Designing a minibinder for a Dysosmobacter helix-turn-helix transcriptional regulator

The target is a helix-turn-helix transcriptional regulator from Dysosmobacter.

Target sequence: MAYPTIDLAATGAHIRQLRLEQGYSVQDLQTYLGLEHPQAIYHWQHGRNLPSVDNLYALSKLWGVPMDKIIVEQAA

Starting binder sequence: SEEELKARIEELEAEVARLRAEAAGKQTPKQKRMARKLIRLAKQMRAEGDYRIAIGILLILIYRFKQAIAQ

Predicted starting complex, target first:
């Protein structure tokens, strides 16, 4: 593998960890991001997919964590 | 537009101030600390020109204060 890949499961777990450490509920994030339903957030946390770039940027600003430190790379 | 975002922020800040006063005495120390954190962050985002981020934070505050008032 010449390029790093993203570990979806680990990234999802990290998103959940950051949310809990910072004191936010899923509903807080839903409200903040303007999502009609919380399913996207649960899907991110379960490693089903990544947040969009816009959502990732918004989370980075909310948490004070650079976007590349929210993402978890697969071990080489 | 930027003008519309700034106007919305002013409206939301007024609503936050009103709800914060109404929620006074109905919040735990932990809830008060979180509210202070979010208020500071919203002001920082507004000052940095991150208006959509500031709006999102103000919406969290409104929701949380309404929950405290309703309990």
């Amino acid at each position: 593998m010449a390029y790093p890949t993203i570990d979806l499961a680990a990234t999802g777990a990290h998103i959940r960890q950051l949310r809990l450490e910072q004191g936010y509920s899923v509903q807080d994030l839903q409200t903040y991001l303007g999502l009609e339903h919380p399913q996207a957030i649960y899907h991110w946390q379960h490693g089903r997919n990544l947040p969009s770039v816009d959502n990732l940027y918004a989370l980075s600003k909310l948490w004070g964590v650079p976007m590349d430190k929210i993402i978890v790379e697969q071990a080489a | 537009s930027e003008e519309e975002l700034k106007a919305r922020i002013e409206e939301l800040e007024a609503e936050v101030a009103r709800l914060r006063a109404e929620a006074a005495g109905k919040q735990t120390p932990k809830q008060k600390r979180m509210a202070r954190k979010l208020i500071r962050l919203a002001k920082q985002m507004r000052a940095e020109g991150d208006y959509r981020i500031a709006i999102g934070i103000l919406l969290i505050l409104i929701y949380r204060f309404k929950q405290a008032i309703a309990q």

All structures and outcomes here are computed predictions, and none has been measured in an experiment.

1. Does the L38M+E48I variant bind the target less well than the starting design? Yes, it is predicted to bind far less well. In the binder's second helix, L38 rests against target Y24, while E48 only grazes target K61. The variant has no reliable bound structure, so the cost could come from the more flexible methionine, the lost negative charge or both. The start remains the working design.

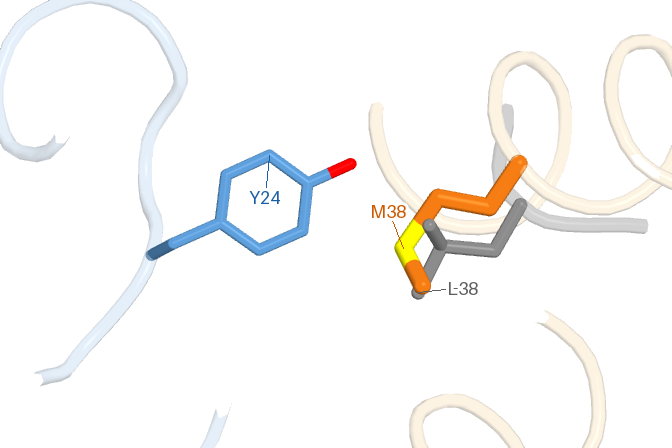
L38M beside target Y24, with the old side chain in gray, the new one in orange and the target in blue. Here and below, any dashes link polar atoms that lie close in one sampled model; the text goes by what most predictions agree on, which may be fewer bonds.

2. Is K37R+R64D a stronger binder, a weaker one or no different? It is much weaker in the prediction and is dropped. Binder K37 hydrogen bonds to target Q22, and binder R64 bonds to the backbone of target G23 and forms a salt bridge with target D28. Aspartate would put like charges together near D28, a plausible penalty, but the variant's placement is uncertain and K37R may also contribute.

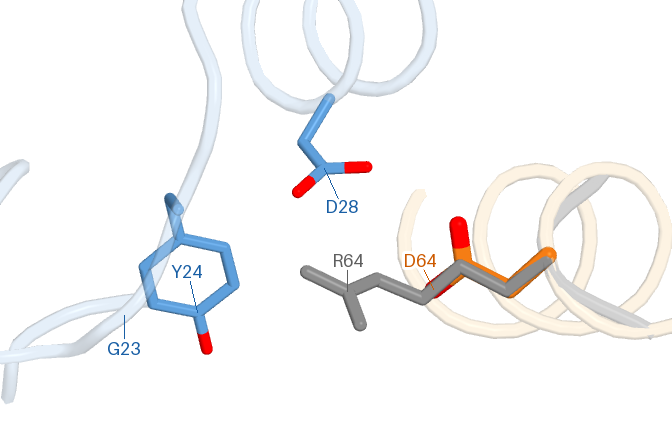
R64D laid onto the earlier design's pose, with target G23, Y24 and D28.

3. Would you expect E48S+G56W to loosen the binder's hold? Yes, the modelled hold loosens greatly, and neither change is kept. Binder E48 lightly brushes target K61, as G56 in the binder's third helix does target Y32. One change trims a charged side chain and the other adds a large ring system. With no dependable pose, this pair alone cannot show which matters.

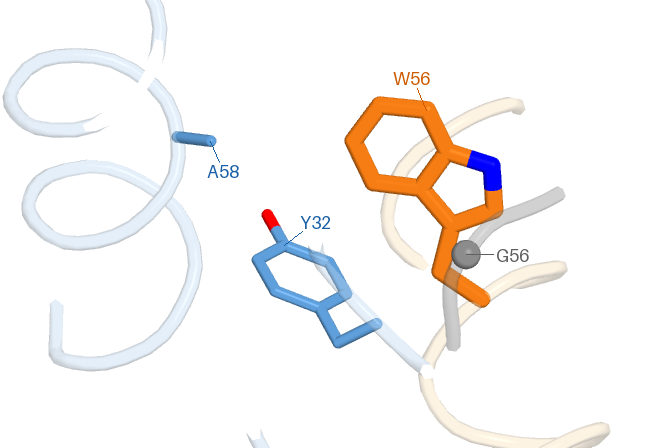
G56W with target Y32 and A58.

4. Does G56W alone bind less well than the working design? Yes, predicted binding is again far weaker, so this change suffices without E48S. Glycine has no side chain, and there may be too little room for tryptophan near target Y32, although no trustworthy complex emerges to confirm it. The binder keeps G56.

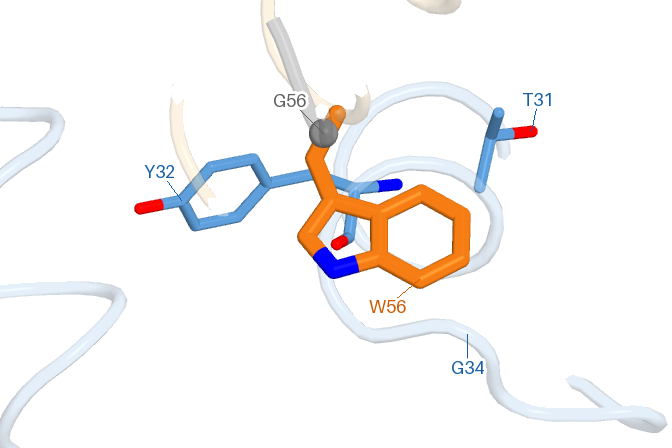
G56W with target T31, Y32 and G34.

5. Where does D50N+I57V belong: stronger, weaker or unchanged? It is predicted to be stronger and becomes the working design. Binder D50, in a loop, has a hydrogen bond to target Y57 and a salt bridge to target K61, whereas N50 hardly reaches either. Binder V57 lies against target Y32, as the larger isoleucine does. These contacts do not explain the gain, and neither change can take the credit alone.

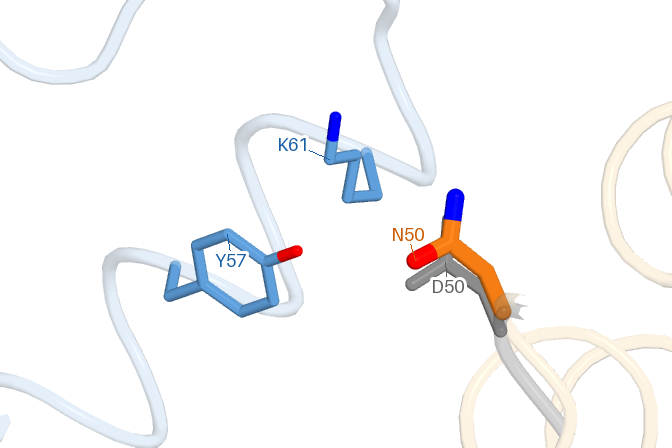
D50N with target Y57 and K61.

6. Should K37V loosen the grip on the target? Yes, the computed grip is far looser, so lysine stays. Binder K37 hydrogen bonds to both the side chain and the backbone of target Q22, while V37 makes no lasting contact. Valine is short and its side chain cannot donate a hydrogen bond, which probably explains the loss. It is also less suited to a helix.

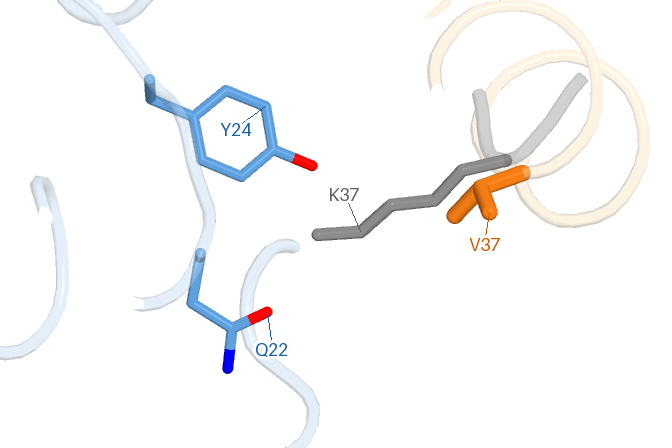
K37V with target Q22 and Y24.

7. Does M34Q+R52Q bind less well than the working design? Yes, it is modelled as far weaker and is set aside. Binder M34 sits against target G23 and Y24, but Q34 only skims target Q22 and G23. Binder position 52 has no persistent contact either way. Losing methionine's nonpolar fit against this target loop may outweigh the contacts gained by binder I53, I60 and R64, though removing arginine's charge could matter too.

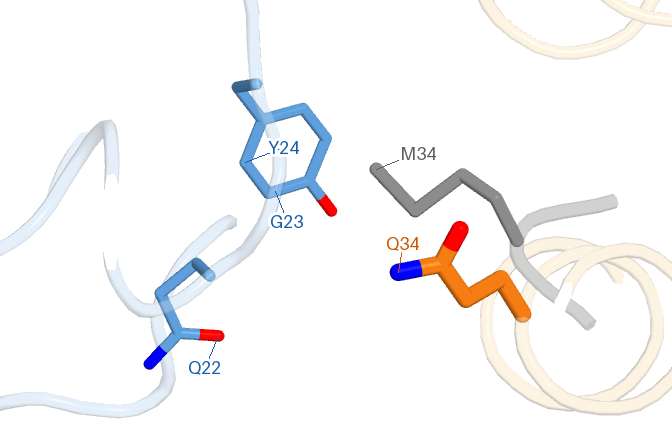
M34Q with target Q22, G23 and Y24.

8. Would you class L59K as stronger, weaker or unchanged? It is predicted to be much stronger and joins the working design. At this position in the binder's third helix, leucine and lysine both make only glancing contact with target T31, so the contacts do not account for the gain. One possibility is that a charged side chain suits a partly exposed edge better than a greasy one.

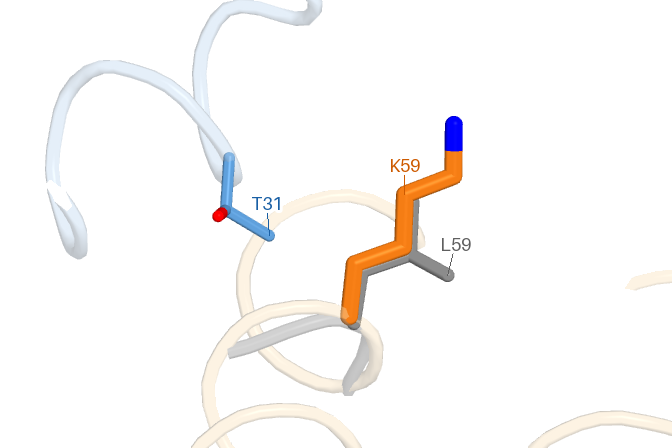
L59K with target T31.

9. Would you expect L41M+Y63A to loosen the hold? No, the predicted hold is about the same, and the working design stays as it is. Binder L41 presses on target L62, whereas M41 only brushes target Y24 and L62. Alanine gives up the contact of binder Y63 with target Q27, and binder I53 loses target A58. The tyrosine ring appears dispensable, at least alongside M41.

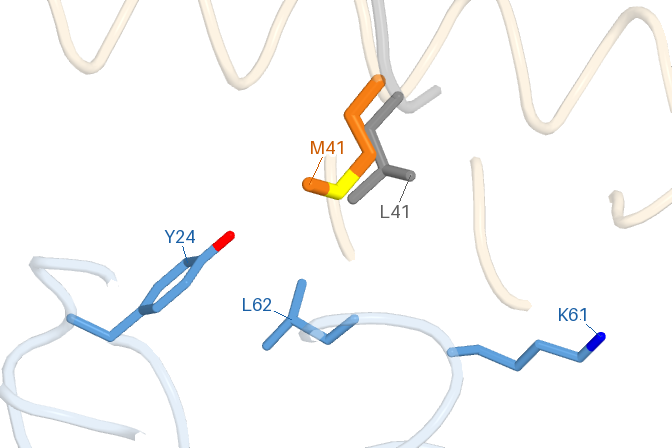
L41M with target Y24, K61 and L62.

10. Does L38H bind the target less well? No, it is computed to bind about as well, but is not carried forward. Binder H38 stays against target Y24, as leucine does, and adds a hydrogen bond to it. Meanwhile, binder K37 loses its bond to the backbone of target Q22, and binder I60 trades target D28 for L62. The gains and losses may cancel.

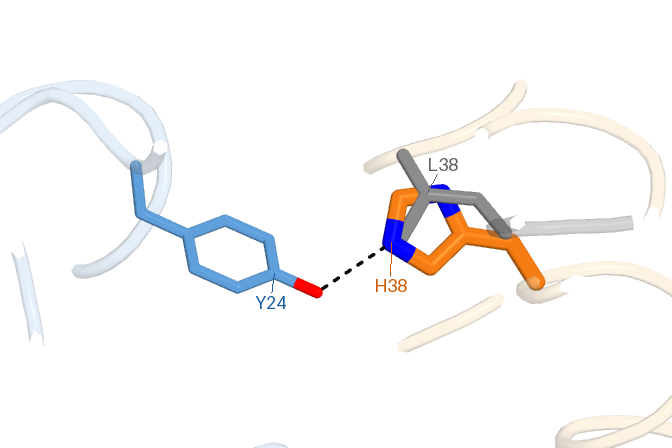
L38H with target Y24.

11. Is L41F+I60Y stronger, weaker or much the same? It is far weaker by prediction and is discarded. Binder L41 meets target L62, and binder I60 lies across target D28 and Y32. Both changes put a larger, rigid ring where a branched side chain already touches the target. Crowding is a reasonable guess, but the variant cannot be placed reliably and either ring could be responsible.

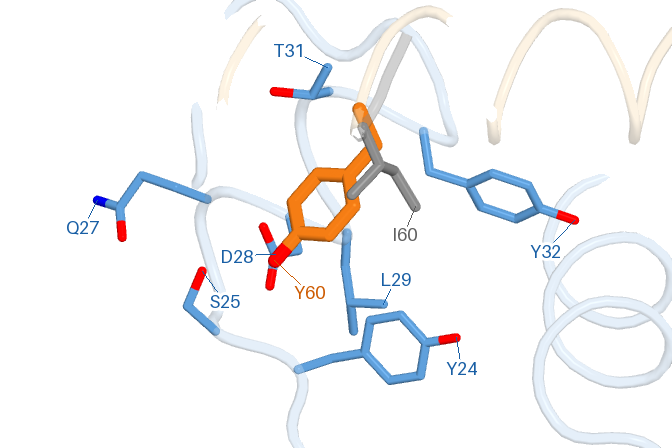
I60Y laid onto the earlier design's pose, with target Y24, S25, Q27, D28, L29, T31 and Y32.

12. Will N50E+I60L loosen the binder's hold? No, the modelled hold tightens, and both changes enter the working design. Where binder N50 scarcely reaches target Y57, the longer E50 lies against it and forms a hydrogen bond. Binder L60 retains target D28 and Y32 and adds Y24. Binder M34 and Y63 gain target G23 and T31 respectively, while binder R64 loses its bond to the G23 backbone. A better fit at either changed site could explain the improvement.

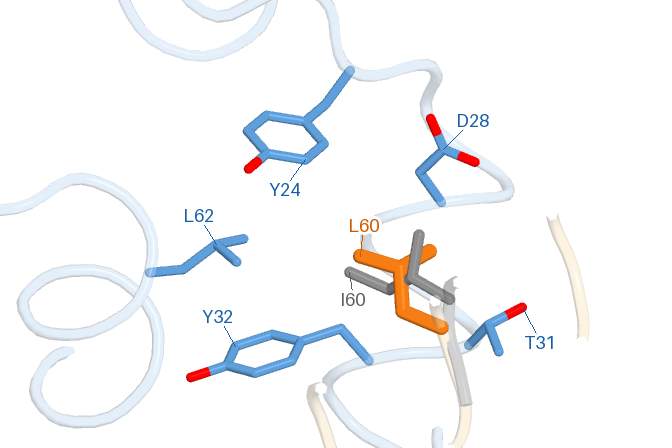
I60L with target Y24, D28, T31, Y32 and L62.

13. Does L60R+Y63G bind less well than the working design? Yes, it is expected to bind far less well and is rejected. Binder L60 contacts target Y24, D28 and Y32, and binder Y63 covers target Q27 and T31. Arginine may be too long and polar to sit between the target's tyrosines, even with D28 nearby, and glycine may destabilize the binder's helix. No reliable pose is available to support either explanation.

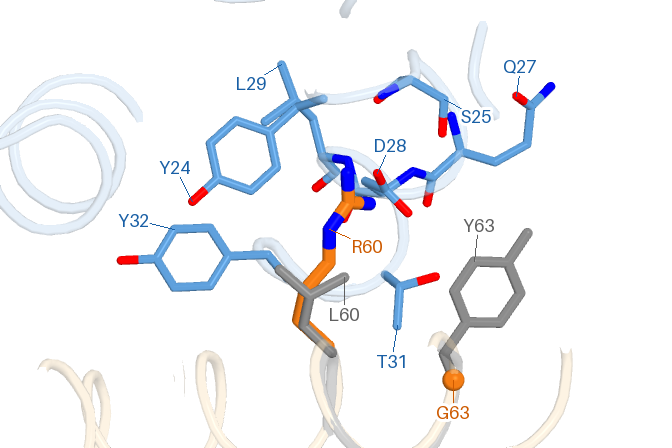
L60R+Y63G laid onto the earlier design's pose, with target Y24, S25, Q27, D28, L29, T31 and Y32.

14. Which describes Y63Q: stronger, weaker or unchanged? Predicted binding is essentially unchanged, and tyrosine stays. Binder Q63 preserves the contacts with target Q27 and T31 and adds hydrogen bonds to target D28 and T31. Such bonds may bring little net benefit because the groups involved must give up bonds to water.

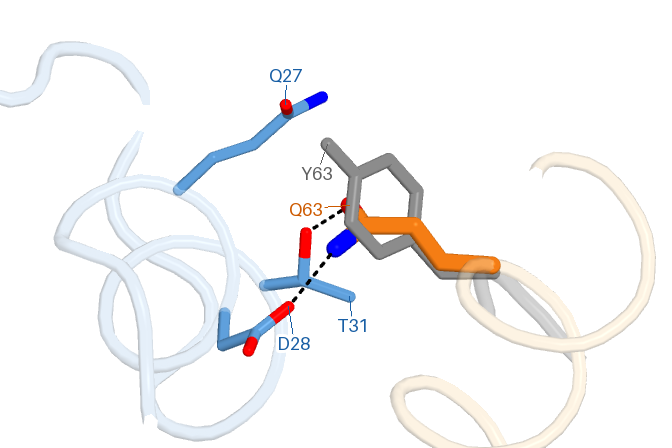
Y63Q with target Q27, D28 and T31.

15. Would you expect Y63R to weaken the grip? No, the computed grip is about the same, and the change is not adopted. Binder R63 still lies along target Q27 and T31 and adds a salt bridge to target D28. However, binder M34, L38 and I53 lose contact with target G23, Y24 and A58 respectively, which may offset the new charge pair.

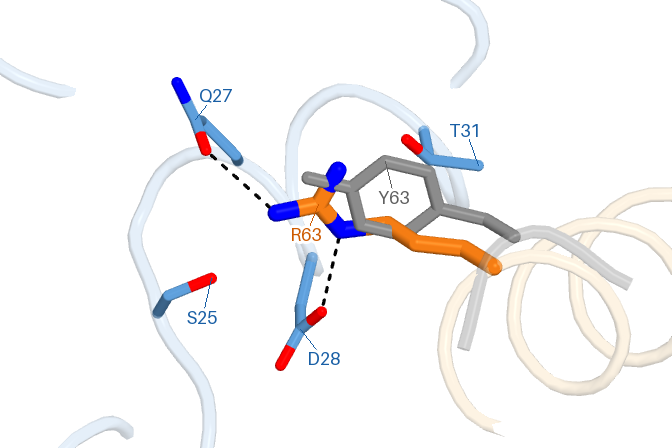
Y63R with target S25, Q27, D28 and T31.

16. Does M45W+Y63R bind less well? No, it is predicted to bind about equally well, leaving the working design unaltered. In the binder's second helix, W45 keeps methionine's contact with target K61 and adds a hydrogen bond to its backbone. Binder R63 again pairs with target D28, and binder R64 regains its bond to target G23, but binder L60 loses target Y32. There seems to be room for a large ring at position 45, with no evident reward.

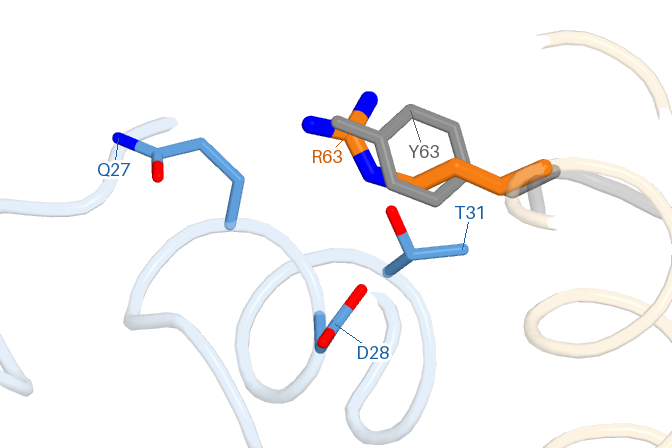
Y63R with target Q27, D28 and T31.

17. How would you sort I53L+L60I: stronger, weaker or unchanged? Modelled binding is roughly unchanged, and neither change is kept. Binder L53 retains target A58 and K61 and adds Y32 and Y57, while binder I60 exchanges target Y24 for T31. Among other shifts, binder E48 gains a salt bridge to target K61 and binder Y63 loses target T31. These nonpolar side chains of equal size appear to offer comparable ways of covering the surface.

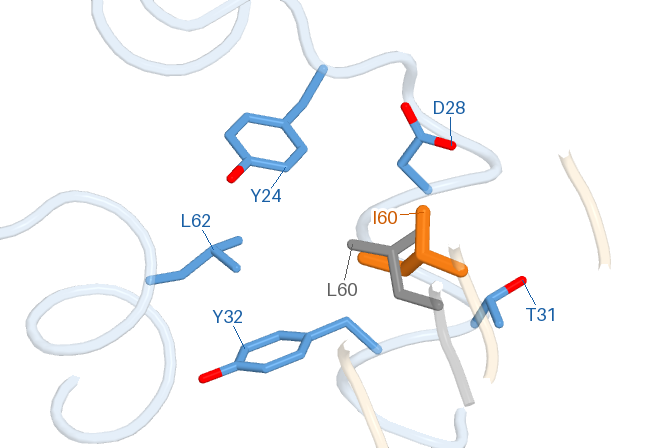
L60I with target Y24, D28, T31, Y32 and L62.

The best design overall is variant 12, which differs from the start by D50E+I57V+L59K+I60L. It is predicted to bind far better than the start, with a confidently modelled interface.

Final sequence: SEEELKARIEELEAEVARLRAEAAGKQTPKQKRMARKLIRLAKQMRAEGEYRIAIGVLKLLIYRFKQAIAQ

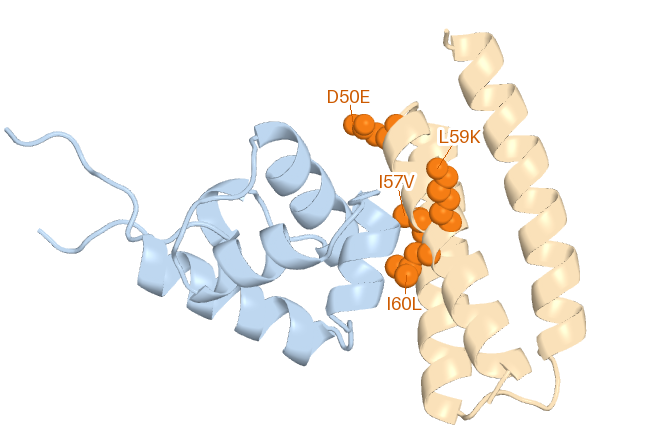
The whole final complex, with the target in pale blue, the binder in pale orange and the side chains that differ from the start as orange spheres.

The predictions favor a binder that lays moderately sized nonpolar side chains along this target. From the binder's second helix, M34 and L38 cover the target loop at Y24, L41 meets target L62, and M45 meets target K61. From the third, I53 sits on target A58 and K61, V57 on target Y32, and L60 across target Y24, D28 and Y32.

Around this patch, the favored binder residues are long and polar: K37 bonds to target Q22, E50 to target Y57, and R64 pairs with target D28. Of these, only K37 is tested by a single change. Lysine is also strongly favored over leucine at binder position 59, despite minimal contact. Binder position 63 accepts tyrosine, glutamine or arginine, and extra polar bonds there or at position 38 leave predicted binding about the same.

The predictions argue most directly against tryptophan at binder position 56 and valine at 37. With less certainty, because the changes come in pairs, they also discourage glutamine at 34, aromatic rings at 41 and 60, arginine at 60, glycine at 63 and a negative charge at 64 facing target D28.